Redesigning a minibinder against a bacterial zinc transporter

The surface covered by the binder lay along the helices of a zinc transporter from a Deltaproteobacteria bacterium. It was a long strip of aliphatic and aromatic side chains, interspersed with polar and charged ones. Every structure and binding effect described here was computed, and none was measured.

The target sequence, possibly a single domain of the protein, was: MSDNAGGSHRHHHNHHHEHSHSHGEMSVRDKLEKLLDHWQHHNEDHAKSFEDWEKRAREEGLEDVARALAKAAELTREINAELSEALEKIKSK

The starting minibinder, 67 residues long, was: SPSWLRTVEEALDRMIRKLRRILAIADAANGDDDDDDDDDAGEIARMIRRFARRMIRELREFLRDLS

Folding the sequences together gives this model.
């Protein structure tokens, strides 16, 4: 009896224009600058946490876990270096 | 689109690729067992995976809004 499982595209023209130009909001550039700064700080916190856990894992002899954490921290800091470069381009005139 | 915007989009794409590498690292650290692991290695793999998945989701949503 399960013959009506499909056909769930009920999108009418009810969706508002997605890019409503509300001038009370920040520009795309301002939003991007704040978001990059937030991600940079967030990622730095995570990289530090990965490094802390790496040290603990090595103290317990968990070499594979420690290596995974060290690599995760390394990649996270590489992401932050790219964020820092992008943020400077947005801030410079 | 402006050149600074394209530069940022490319940087965000590179970040997503690095986050996928972090996911692969988490999978390798946990072995081929998926998630019923209650030792420290499993817990750490879940922590790394949760971080990477959250960042990928946020970056994808932002990239969608840019276009």
């Amino acid at each position: 009896m399960s013959d009506n499982a499909g056909g769930s595209h009920r999108h009418h023209h009810n969706h508002h224009h997605e890019h409503s130009h509300s001038h009370g909001e920040m520009s795309v550039r301002d939003k991007l600058e704040k978001l990059l700064d937030h991600w940079q700080h967030h990622n730095e916190d995570h990289a530090k946490s990965f490094e802390d856990w790496e040290k603990r894992a090595r103290e317990e002899g968990l070499e594979d876990v420690a290596r995974a954490l060290a690599k995760a921290a390394e990649l996270t800091r590489e992401i932050n270096a790219e964020l820092s470069e992008a943020l400077e381009k947005i801030k410079s005139k | 689109s402006p050149s600074w915007l394209r530069t940022v989009e490319e940087a965000l794409d590179r970040m997503i690729r690095k986050l996928r590498r972090i996911l692969a690292i988490a999978d390798a650290a946990n072995g081929d067992d998926d998630d019923d692991d209650d030792d420290d290695a499993g817990e750490i793999a879940r922590m790394i995976r949760r971080f990477a998945r959250r960042m990928i989701r946020e970056l994808r949503e932002f990239l969608r809004d840019l276009s």

The binder met the target with two helices. Each design was made from the best one so far, the parent, and compared with it.

The first design, I44L+E58I, altered the second helix, where I44 rested against target V65 and L69 and E58 hydrogen-bonded to target W39. Predicted affinity fell. The complex could not be modelled reliably, so loss of the hydrogen bond was only a possible cause.

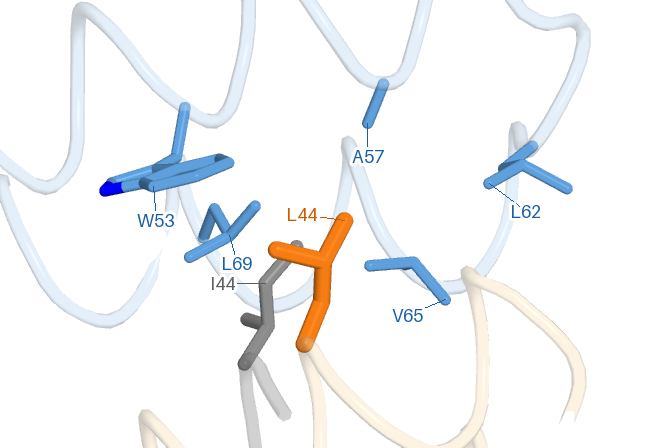
I44L near target W53, V65 and L69, with the old side chain gray, the new one orange and target residues blue. Here and below, any dashes link polar atoms that lie close in one sampled model; the discussion ignores those that don't recur across predictions.

In V8L+M15F+E58A, the original valine touched target L32 and I90, the methionine target I79 and L83, and the glutamate target W39. This was a poorer predicted binder. With no trustworthy placement on the target, the three replacements could not be disentangled.

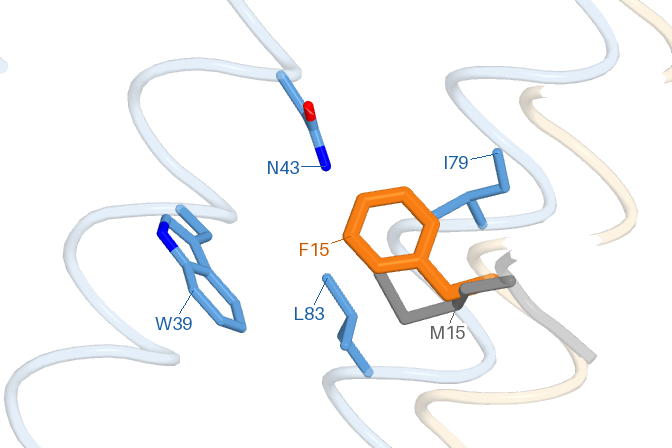
M15F among target W39, N43, I79 and L83.

D40M+M47E replaced an aspartate close to the like-charged target E60 and a methionine lying against target F50 and W53. The pair was predicted to stabilize the complex and was carried forward. M40 nestled among target W53, A57, E60 and L62, while E47 made no steady contact. Binder I44 gained target W53, and binder I48 lost target A72. Trading repulsion for nonpolar packing at position 40 probably outweighed the loss at 47, although neither replacement was tested alone.

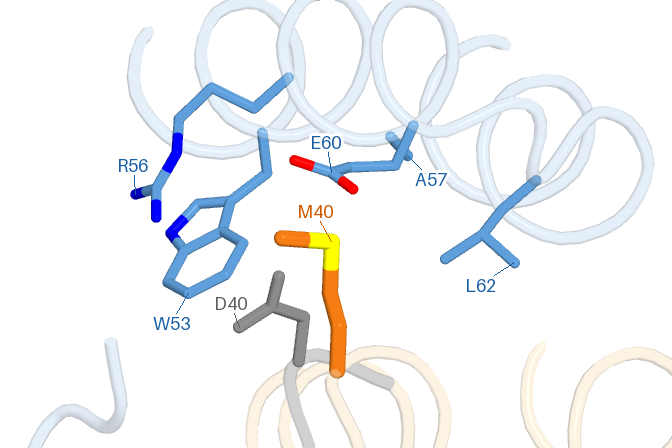
D40M beside target W53, A57, E60 and L62.

M40L+E47I revisited that well-surrounded methionine and the unengaged glutamate. The result was expected to be a weaker binder. I47 reached target W53, but L40 kept only target L62, suggesting that branched leucine could not span the patch as the longer, flexible methionine had.

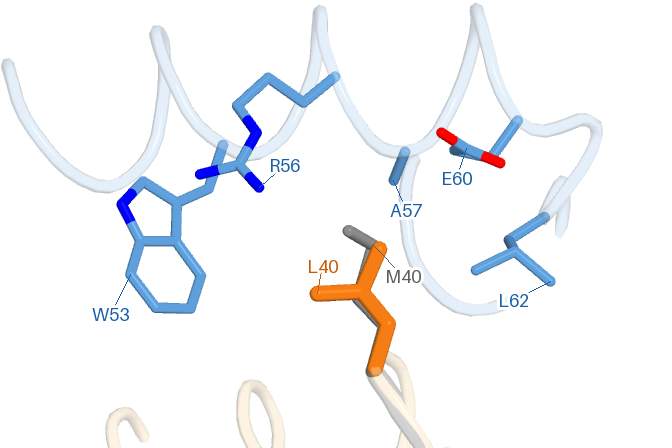
M40L with target W53, A57, E60 and L62.

F51H+M55Y changed a phenylalanine that now sat among target N43, H46, F50 and T76, and a methionine on target W39. Predicted affinity dropped. H51 hydrogen-bonded to target H46 and Y55 to target N43, but the binder shifted, position 51 lost target N43 and T76, and binder E58 lost its bond to target W39. The new polar contacts apparently did not repay the disruption.

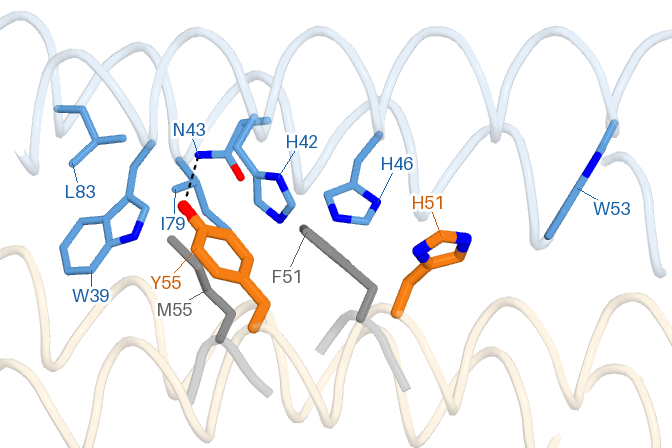
F51H+M55Y near target W39, H42, N43 and H46.

R14Q+F51H paired the same histidine with replacement of an arginine salt-bridged to target E82. It was predicted to destabilize the complex severely. No dependable arrangement emerged, though giving up a charge pair and nonpolar packing together was a plausible cause.

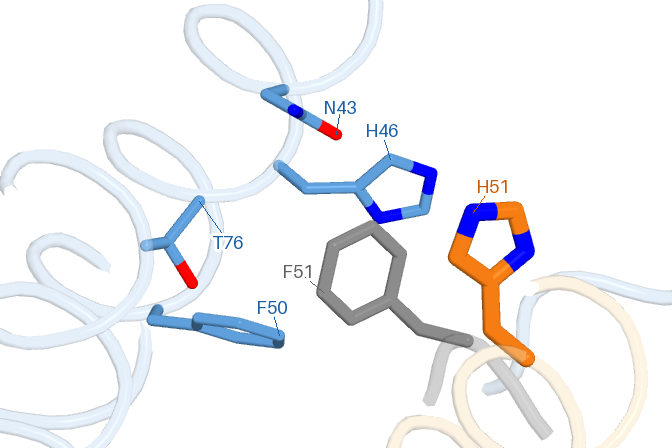
F51H, laid onto the parent's pose, with target N43, H46, F50 and T76.

On the first helix, W4L+I22L replaced a tryptophan against target R29 and I90 and an isoleucine against target L75. Predicted affinity fell sharply. The binder could not be placed with confidence, so contacts offered no explanation.

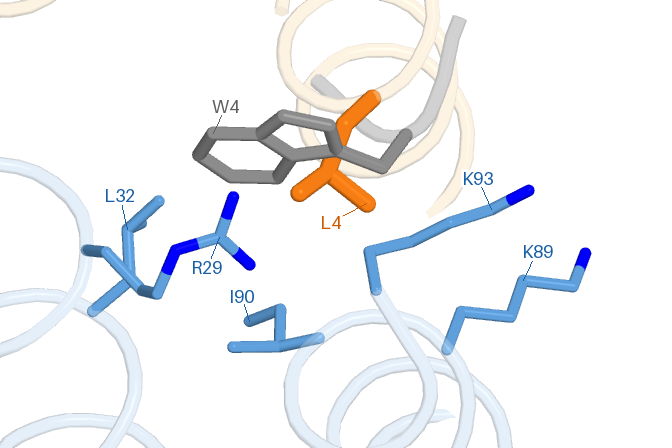
W4L near target R29, L32, K89 and I90.

I44L+I48F exchanged two isoleucines, the first touching target W53, V65 and L69, the second target F50. This was a far poorer predicted binder, and its position on the target was uncertain. Both designs containing I44L had lost ground, but neither isolated it.

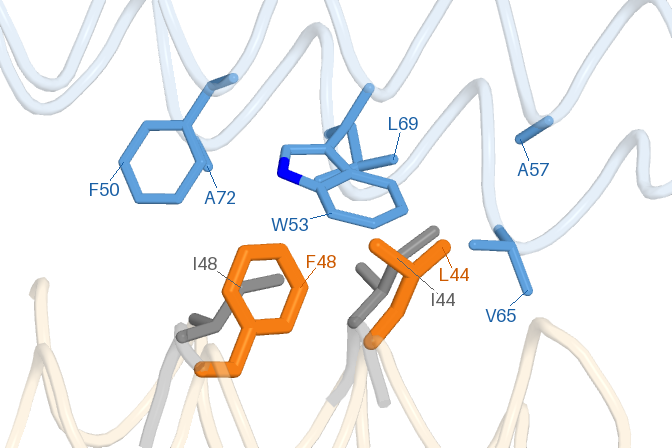
I44L+I48F with target F50, W53, V65 and L69.

K18R+E47I combined the earlier isoleucine at 47 with a change to K18, which lay along target E78 and I79 and formed a salt bridge with target E82. Weaker binding was predicted. R18 kept those contacts and added a bridge to target E78, and I47 again met target W53, so the contacts did not explain the decline.

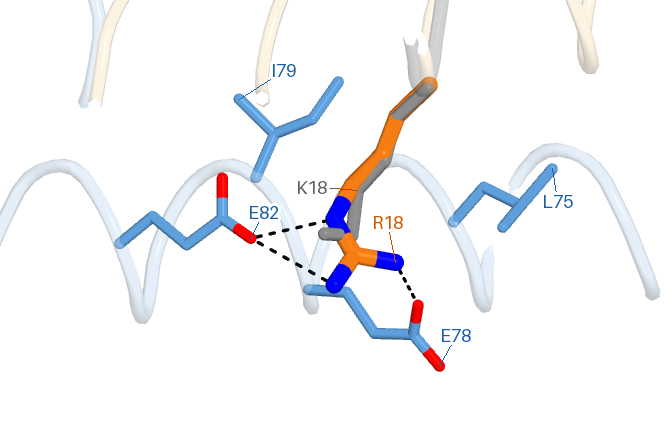
K18R alongside target L75, E78, I79 and E82.

R21A+F51M removed an arginine that touched target L75 near the like-charged target K71, along with the ring lying among target N43, H46, F50 and T76. Predicted affinity declined. A21 only grazed target L75, and M51 retained just target H46 and F50. Lost packing seemed to outweigh any relief from repulsion.

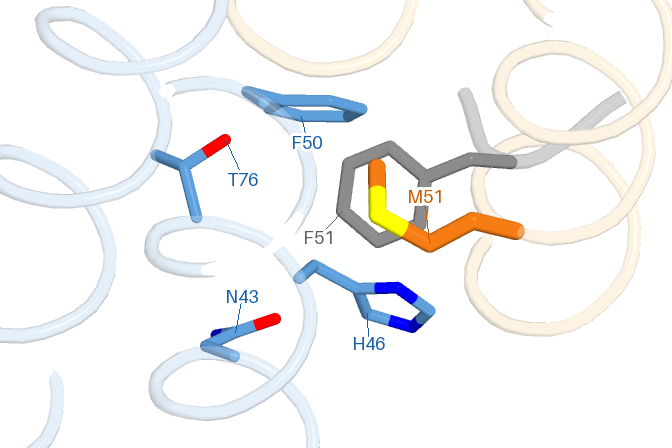
F51M among target N43, H46, F50 and T76.

A29L+M55L put leucines in place of an alanine that scarcely reached target A68 and the methionine on target W39. Predicted affinity rose greatly, and this design became the parent. L29 lay against target V65 and A68, while L55 stayed on target W39. Extending the first helix's hydrophobic contact was the likeliest reason, though L55 may also have contributed.

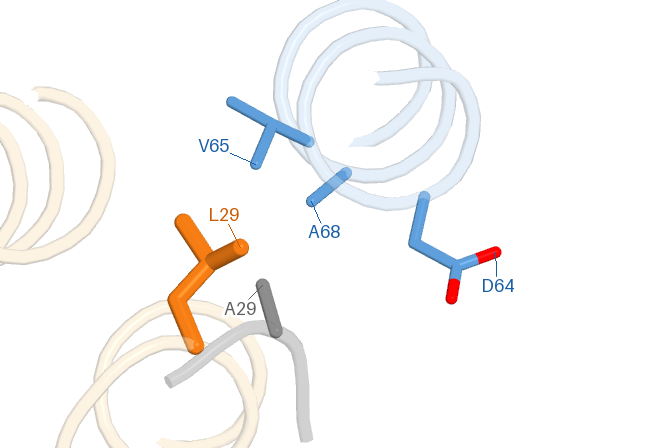
A29L beside target D64, V65 and A68.

L12V+L29W+F51L changed a leucine that brushed target L36 and W39, the new leucine on target V65 and A68, and the phenylalanine by target H46 and F50. The design was expected to be a much weaker binder. No reliable complex was obtained, leaving crowding at 29 and lost ring packing at 51 as conjectures.

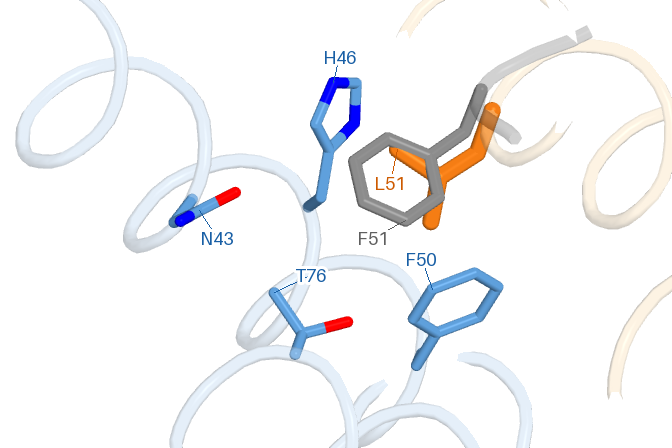
F51L with target N43, H46, F50 and T76.

For W4S+I22M+E58H, the parent's tryptophan touched target R29, I90 and K93, its isoleucine touched target L75, and its glutamate hydrogen-bonded to target W39. The replacements were predicted to destabilize the complex. M22 kept target L75, but S4 made only glancing contact with target K93, and H58 leaned on target W39 without the bond. Either loss could have accounted for the result.

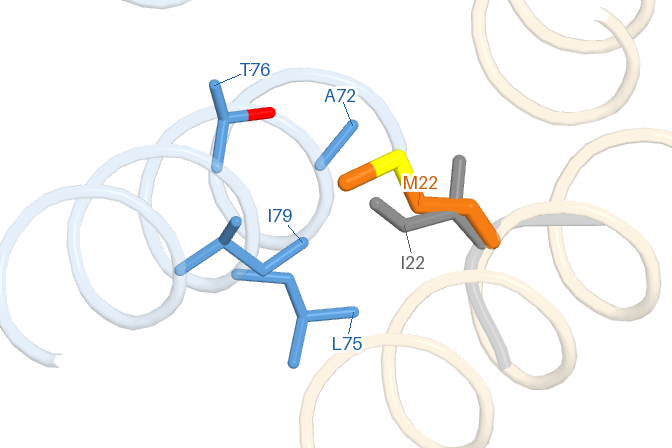
I22M near target A72, L75, T76 and I79.

W4L+F62Y replaced that same tryptophan and a phenylalanine resting on target L32 and L35. Predicted affinity fell steeply. L4 held only target I90, while binder Y62 touched target L35 and W39 but no longer L32. Poorer coverage of this end of the strip was probably responsible, perhaps along with the cost of placing a hydroxyl in nonpolar surroundings.

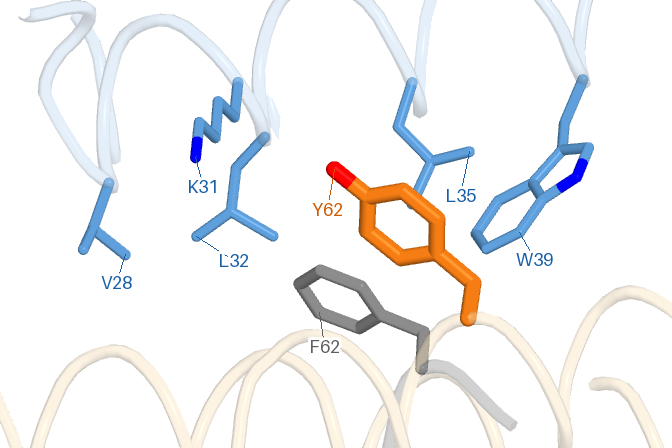
F62Y beside target L32, L35 and W39.

V8L+R14Q altered the valine on target L32 and I90 and the arginine paired with target E82. It made a much poorer predicted binder. L8 kept target L32 but traded I90 for L36, and neutral Q14 hardly reached target E82. The lost salt bridge was a likely contributor, since both designs with R14Q fared very badly, although V8L had also appeared in an earlier losing design.

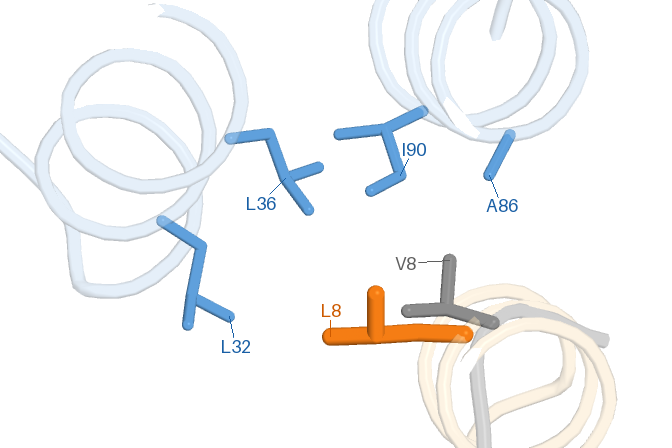
V8L among target L32, L36, A86 and I90.

I48L+L59G+F62L changed three second-helix residues: I48 on target F50, L59 on target W39, and F62 on target L32 and L35. This was expected to be a stronger binder and became the parent. L48 kept target F50, and binder L62 added target W39 to the phenylalanine's contacts. G59 nearly lost touch with target W39, but binder L12 and M15 now met that ring, while binder E47 lost a contact it had acquired with target W53. Smaller side chains may have let the target tryptophan settle between the binder's helices, though no single replacement could be credited.

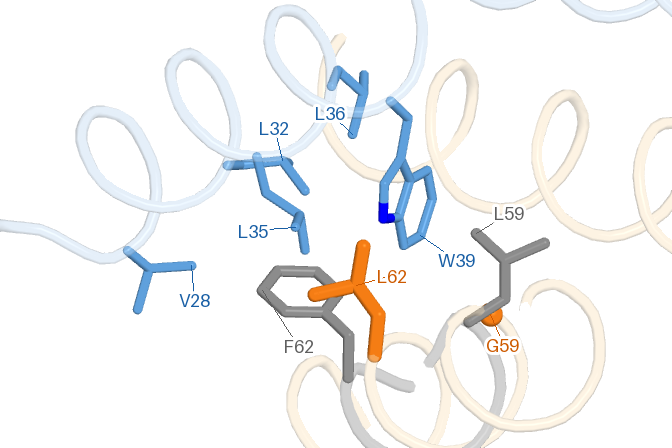
L59G+F62L near target L32, L35, L36 and W39.

W4E+I22T+F51T put polar residues where W4 touched target R29, L32 and K89, I22 touched target L75, and F51 touched target N43, H46, F50 and T76. Predicted affinity plunged, and no convincing bound arrangement was found. Stripping nonpolar surface from both helices at once was presumably too costly.

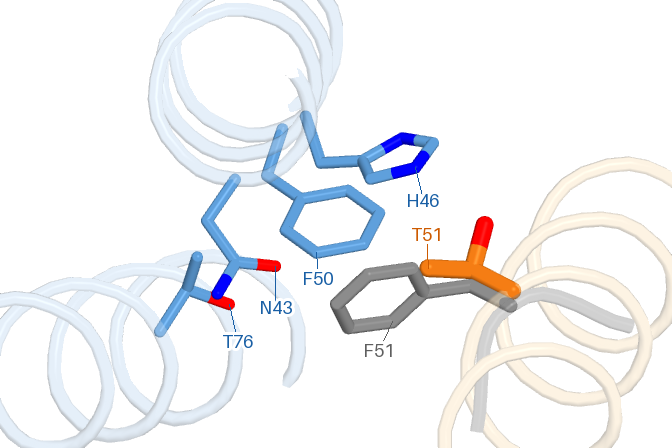
F51T with target N43, H46, F50 and T76.

The best design overall therefore carried A29L+D40M+M47E+I48L+M55L+L59G+F62L. It was a far better predicted binder than the start, and its interface was modelled with confidence.

Its sequence was: SPSWLRTVEEALDRMIRKLRRILAIADALNGDDDDDDDDMAGEIARELRRFARRLIREGRELLRDLS

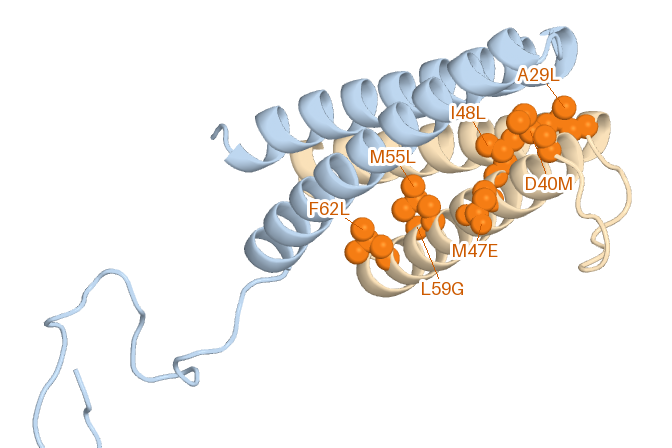
The whole final complex, with the target pale blue, the binder pale orange and side chains that differ from the start as orange spheres.

Taken together, the predictions favored well-fitted nonpolar side chains along the whole strip. On the binder's first helix, these were W4 and V8 near target L32, M15 and L19 on target I79, I22 on target L75, and I25 and L29 around target A68, with positive R14 and K18 facing target E82. On the second, they were a flexible methionine at 40 and isoleucine at 44 against target W53, and L48 and aromatic F51 against target F50. Around target W39, the favored combination was leucines at binder positions 12, 55 and 62, glycine at 59 and a hydrogen-bonding glutamate at 58.

Because replacements always came in groups, these preferences remained inferences. The predictions argued against an acid at binder position 40 beside target E60, against shrinking binder W4 or replacing F51, and against giving up the polar contacts of binder R14 and E58. Extra hydrogen bonds or salt bridges did not by themselves ensure higher predicted affinity.